# Nanobody recognition of an archaeal acylphosphatase

The target is acylphosphatase from Ignisphaera aggregans, a small enzyme of a family that hydrolyses acyl phosphates. The site comprises a helix, an exposed strand and the loop between them, and the binder is a nanobody (VHH).

Target sequence: MKTIKIVLQGVIRGTGFKAYIYLLAKSLRLKGYIMDIDEEKELICVEGDEGQINMFLDSLNKGPPFTLINSVTVSESHESCHTSEFEIYYREF

Starting nanobody: QVQLQESGGGLVQPGGSLRLSCAASGTIVSINSMGWYRQAPGKERELVASINSRGVKMYAESVEGRFTISRDNVKNTLYLQMNSLKPEDTAMYYCRDIDSDSWGQGTQVTVSS

The predicted pose of the binder on its target:
Amino acid sequence: MKTIKIVLQGVIRGTGFKAYIYLLAKSLRLKGYIMDIDEEKELICVEGDEGQINMFLDSLNKGPPFTLINSVTVSESHESCHTSEFEIYYREF
Amino acid sequence: QVQLQESGGGLVQPGGSLRLSCAASGTIVSINSMGWYRQAPGKERELVASINSRGVKMYAESVEGRFTISRDNVKNTLYLQMNSLKPEDTAMYYCRDIDSDSWGQGTQVTVSS
Repeated sequence: MKTIKIVLQGVIRGTGFKAYIYLLAKSLRLKGYIMDIDEEKELICVEGDEGQINMFLDSLNKGPPFTLINSVTVSESHESCHTSEFEIYYREF
Repeated sequence: QVQLQESGGGLVQPGGSLRLSCAASGTIVSINSMGWYRQAPGKERELVASINSRGVKMYAESVEGRFTISRDNVKNTLYLQMNSLKPEDTAMYYCRDIDSDSWGQGTQVTVSS
């Protein structure tokens, strides 16, 4: 079991990125969430098998099609995502 | 056949800088997803930095702001500029073509006073 956090910055909201990440995480049987931090920043937490997390990162690295991502930062977390499945959290700005 | 050759590692004092190079053949670094990974003794190999075909860069939080990934299309070479090096950066550093899952042999970086 491994937990990572990913911070992305760019033009991400309204591009289908959250749905892309949700489907990717579910297909890899990963728990966690994606949430808006601010207008151009998203936070992803993923928790699960290390091999599946590596596949998640590889897929994210290749990039979803319609999103303009400027930067991505990945960190290992010692805290759980505290979710039972993968969840999407929306925020209005 | 993809071949990746790392160079530029060495011994450096804390706060110092190094630039790693990865000369590539059998792939085109400007259109593939390329990355730098590292493995410290007793630890798993981890992503340090990557750059995809659209130029989007990804960094481990531990190196963000200190390391810069880049590439030279003329030389078909991937780079990692490492500034403000810390003892925690000590590891074997590997170049990877993520699309083909091809790895170089690695170059050692040691940060010690």

All structures and binding outcomes here are computed predictions, not measurements. Numbering is sequential along each chain and follows no antibody scheme. Each variant is compared with the parent sequence, the best design up to that point.

## 1. S50Y

Binder S50, in CDR2, hydrogen-bonds to N61 on the target helix. If S50Y is introduced, the predicted verdict for binding is impairment. No reliable pose emerges; the ring is probably too large to put its hydroxyl where serine's sits.

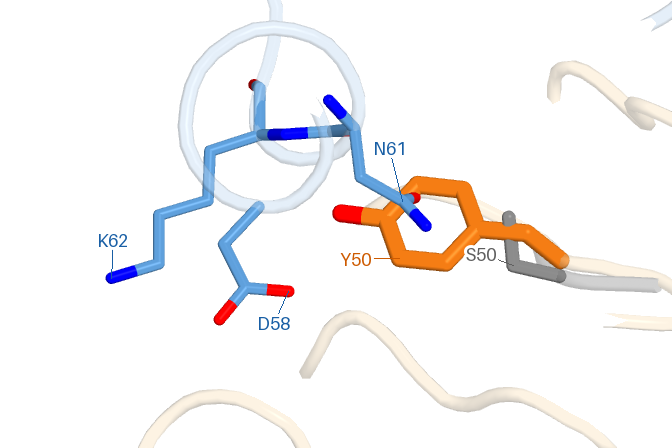
S50Y is laid onto the parent's pose near D58, N61 and K62, with the old side chain gray, the new one orange and target residues blue. The close-ups each come from a single predicted structure, whose polar contacts are dashed; the description keeps to bonds found in a majority of the models.

## 2. D99S

Binder D99, in CDR3, only grazes target K62. Introduce D99S and the model gives a decline in binding. The pose becomes uncertain, which so slight a contact does not readily explain.

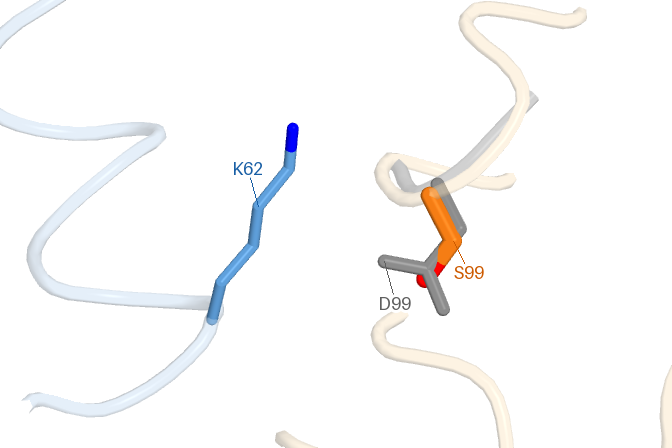
D99S is shown beside target K62.

## 3. K57T+R96K

Binder K57, in CDR2, pairs backbone to backbone with target V72, while R96, in CDR3, forms a salt bridge with target D58. The K57T+R96K variant is predicted to bind worse, with no dependable placement. Lysine keeps the charge but lacks arginine's reach and forked geometry, although either change could be responsible.

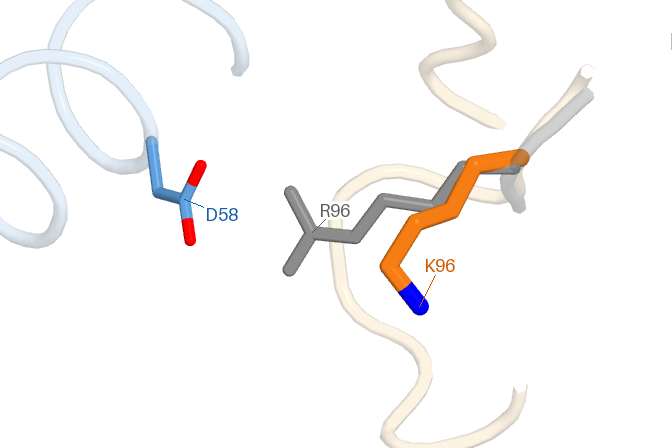
R96K is superimposed on the parent's pose beside target D58.

## 4. I51D

Binder I51, in CDR2, has no lasting contact with the target. For I51D, the computed call is worse, and the pose is unresolved. This position usually faces the nanobody core, where a carboxylate could unsettle the neighbouring contact residues.

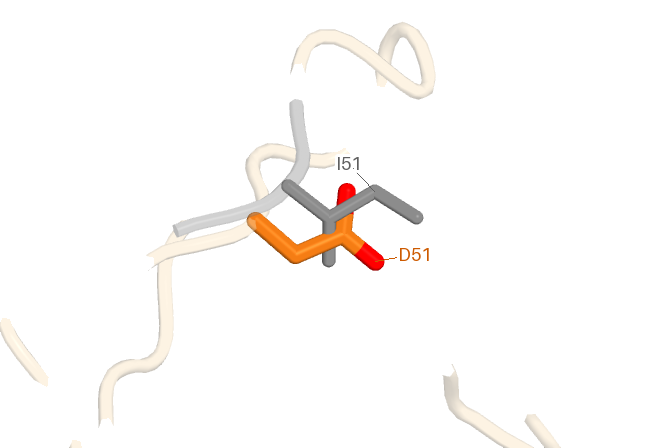
I51D is shown with no target residue close enough to draw.

## 5. S33Y+N52M+R54K

Binder S33, in CDR1, brushes target N61 and K62. In CDR2, N52 and R54 hydrogen-bond to the backbone of target N61 and P64, respectively. In the S33Y+N52M+R54K variant, predicted recognition is poorer and no convincing complex forms. Methionine cannot replace asparagine's hydrogen bond, and tyrosine may crowd the helix, but the effects cannot be separated.

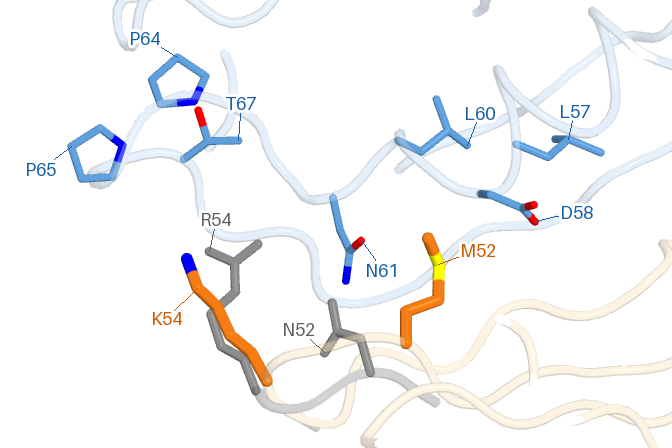
N52M and R54K are shown near target N61, P64, P65 and T67.

## 6. S33A

Binder S33 lies at the margin of contact with target N61 and K62. With S33A, the binder is expected to bind more strongly. Alanine retains only a light touch on N61, so new contacts do not explain the gain; shedding an unpaired hydroxyl may make burial easier. S33A enters the parent sequence.

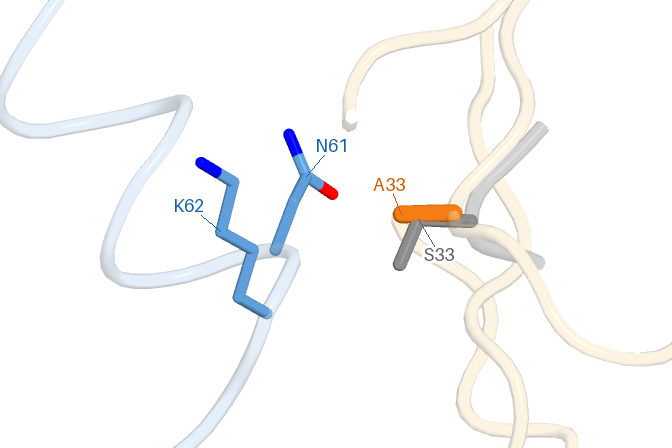
S33A is shown beside target N61 and K62.

## 7. S50Q+N52H

Binder S50 and N52 both hydrogen-bond to target N61, the latter through the target's backbone. If S50Q+N52H is introduced, the modelled verdict is severe impairment, without a credible pose. Both replacements are polar but larger, suggesting that at least one of these positions demands a close fit.

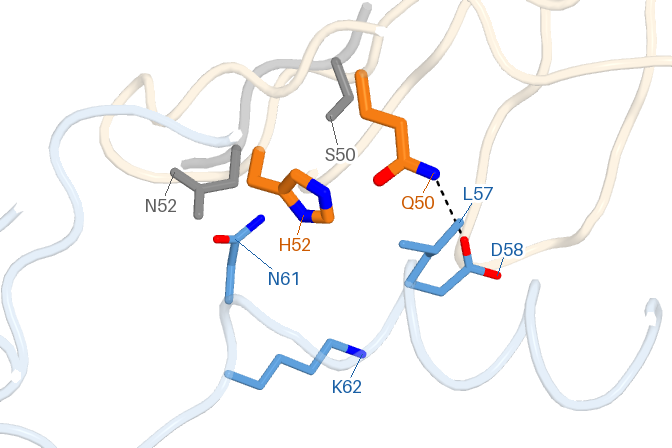
S50Q and N52H are shown near target L57, D58, N61 and K62.

## 8. R54Y

In the current parent, binder R54 hydrogen-bonds to the backbone of target P64 and P65 and rests against P65. Introduce R54Y and the prediction is a steep decline in binding. The pose is no longer trustworthy. This parent may depend on arginine's bonds to the loop carbonyls, which tyrosine cannot fully reproduce.

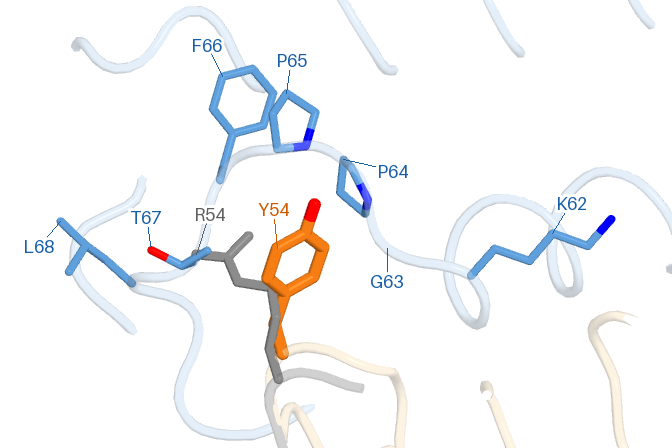
R54Y is shown beside the target loop, including P64, P65 and T67.

## 9. R54L

The same binder arginine, with its bonds to target P64 and P65, is now replaced by leucine. The R54L variant is predicted to bind far worse and finds no settled position. Leucine could lie against proline, but it has no side-chain donor for the bonds this parent seems to need.

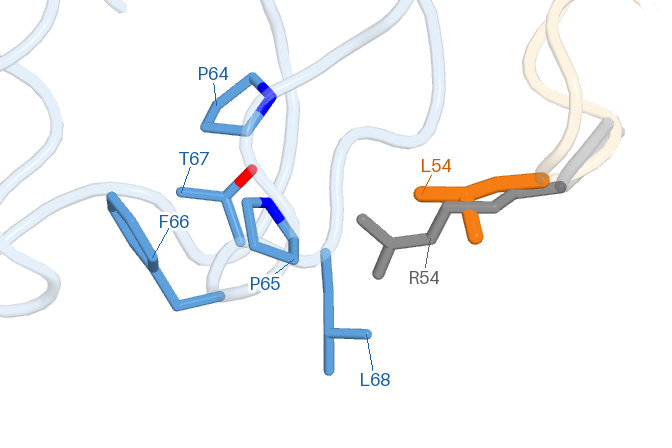
R54L is overlaid on the parent's pose near target P64, P65 and T67.

## 10. M58W

Binder M58, in CDR2, nestles among target L60, N61, V72 and V74, between helix and strand. For M58W, the computed call is much worse, and the placement is unreliable. Flexible methionine can follow this largely hydrophobic groove, whereas a rigid indole probably overfills it.

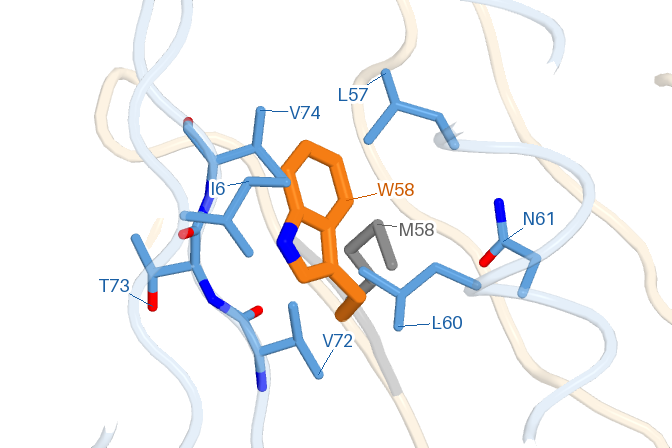
M58W is laid onto the parent's pose among target L57, L60, N61, V72 and V74.

## 11. Y59I

Binder Y59, in CDR2, makes main-chain hydrogen bonds with target V72 and V74. In the Y59I variant, predicted recognition is better. Isoleucine keeps those bonds and adds packing against target T73, while binder E64 loses its own packing there. A β-branched side chain favours an extended backbone, which may steady the strand pairing. Y59I is carried forward.

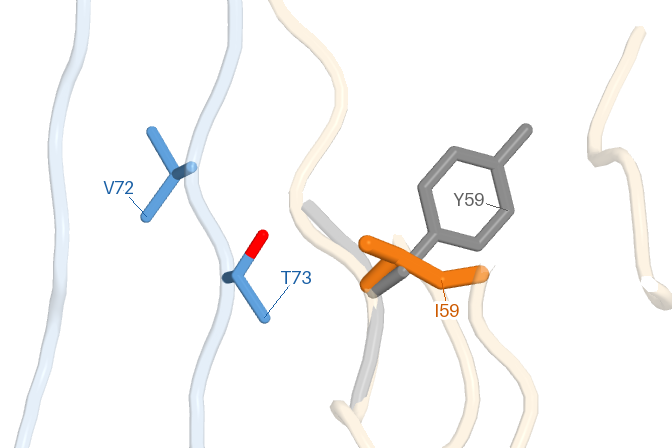
Y59I is shown beside target V72 and T73.

## 12. D99G

Binder D99 still makes only glancing contact with target K62. With D99G, the binder is expected to bind much less strongly, and no clear pose remains. The contacts offer little explanation, though glycine may loosen the short CDR3 that presents R96 and I98.

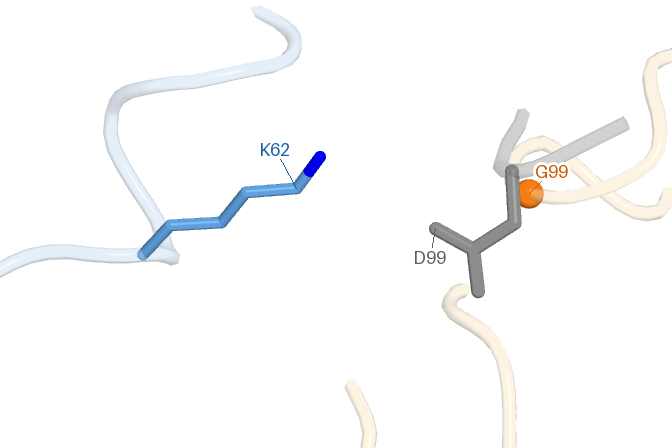
D99G is shown beside target K62.

## 13. I28T+V56T+D99N

Binder I28, in CDR1, has no persistent target contact, V56 in CDR2 leans on target I69, and D99 skims target K62. If I28T+V56T+D99N is introduced, the predicted verdict is improvement.

T56, similar in shape to valine, keeps the packing and adds a hydrogen bond to the I69 backbone. T28 makes no steady contact, and N99 still skims K62. The new bond is a plausible cause, but no variant isolates it. Acceptance of asparagine suggests that shape matters more than charge at position 99. All three changes are kept.

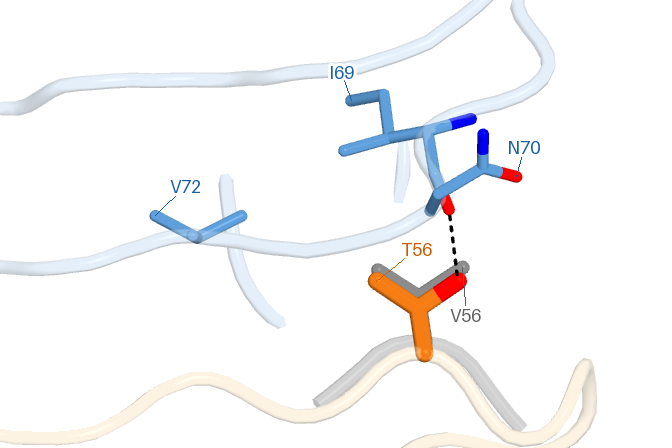
V56T is shown beside target I69, N70 and V72.

## 14. I31E+D101N

Neither binder I31, in CDR1, nor D101, in CDR3, consistently touches the target. Introduce I31E+D101N and the model gives an improvement in binding. The new residues make no steady contact either, so the interface does not explain the gain. Both changes join the parent sequence.

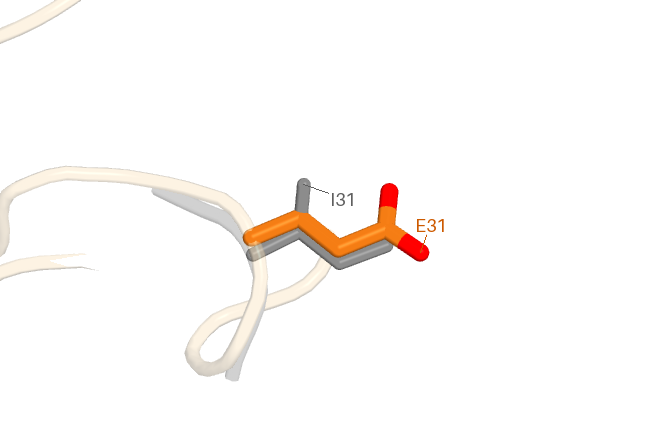
I31E is shown with no target residue within drawing range.

## 15. R54Y

In this parent, binder R54 merely brushes target P64, P65 and T67. The R54Y variant is predicted to bind about as well. Tyrosine lies against target G63 and P65, a reasonable surface for a ring. Unlike in variant 8, arginine has no loop hydrogen bonds to lose, which may explain the tolerance. The parent retains R54.

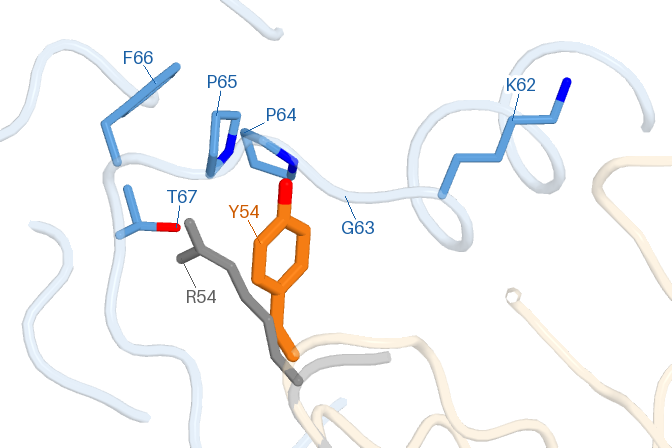
R54Y is shown near target G63, P64, P65 and T67.

## 16. V29I

Binder V29, in CDR1, makes no regular contact with the target. For V29I, the computed call is no real difference. Isoleucine also stays clear, as might be expected of a conservative change outside the interface, although binder A33 gains contact with target K62. The change is not kept.

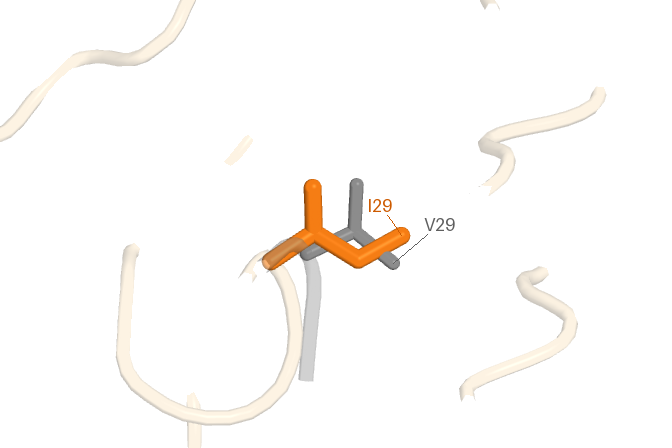
V29I is shown with no target residue near enough to appear.

## What this target wants from a binder

The best design is variant 14, carrying I28T+I31E+S33A+V56T+Y59I+D99N+D101N. It is predicted to bind far better than the starting nanobody, with a confidently modelled interface.

Final sequence: QVQLQESGGGLVQPGGSLRLSCAASGTTVSENAMGWYRQAPGKERELVASINSRGTKMIAESVEGRFTISRDNVKNTLYLQMNSLKPEDTAMYYCRDINSNSWGQGTQVTVSS

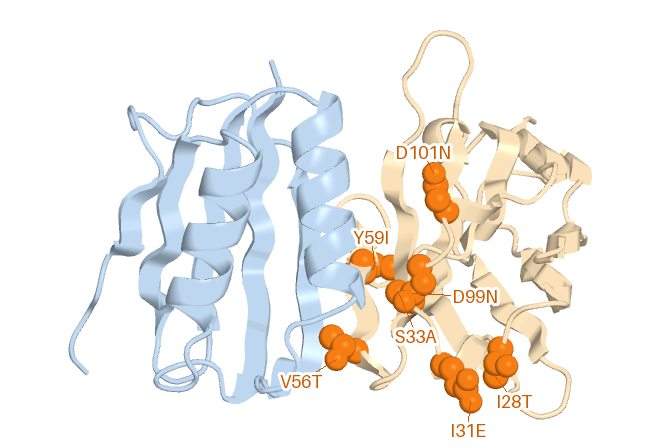
The final complex is shown with the target pale blue, the binder pale orange and side chains that differ from the start as orange spheres.

Along the target strand, the predictions favour backbone pairing: binder K57, I59 and framework E61 bond to target V72 and V74. Position 59 prefers isoleucine to tyrosine beside target T73, to which binder E64 hydrogen-bonds in the final model. Binder T56 offers both packing and a hydroxyl to target I69. Position 58 suits flexible, hydrophobic methionine, which contacts target L57, L60, N61, V72 and V74.

On the helix, the predictions favour compact residues around target N61: polar serine and asparagine at binder positions 50 and 52, and alanine at 33. Binder R96 supplies the countercharge to target D58, and I98 covers D58, N61 and K62.

The models argue against bulk at binder positions 50 and 58, aspartate at 51, and serine or glycine at 99. Arginine at 54 appears worth keeping wherever it hydrogen-bonds to the target loop, although tyrosine is tolerated in a parent that lacks those bonds.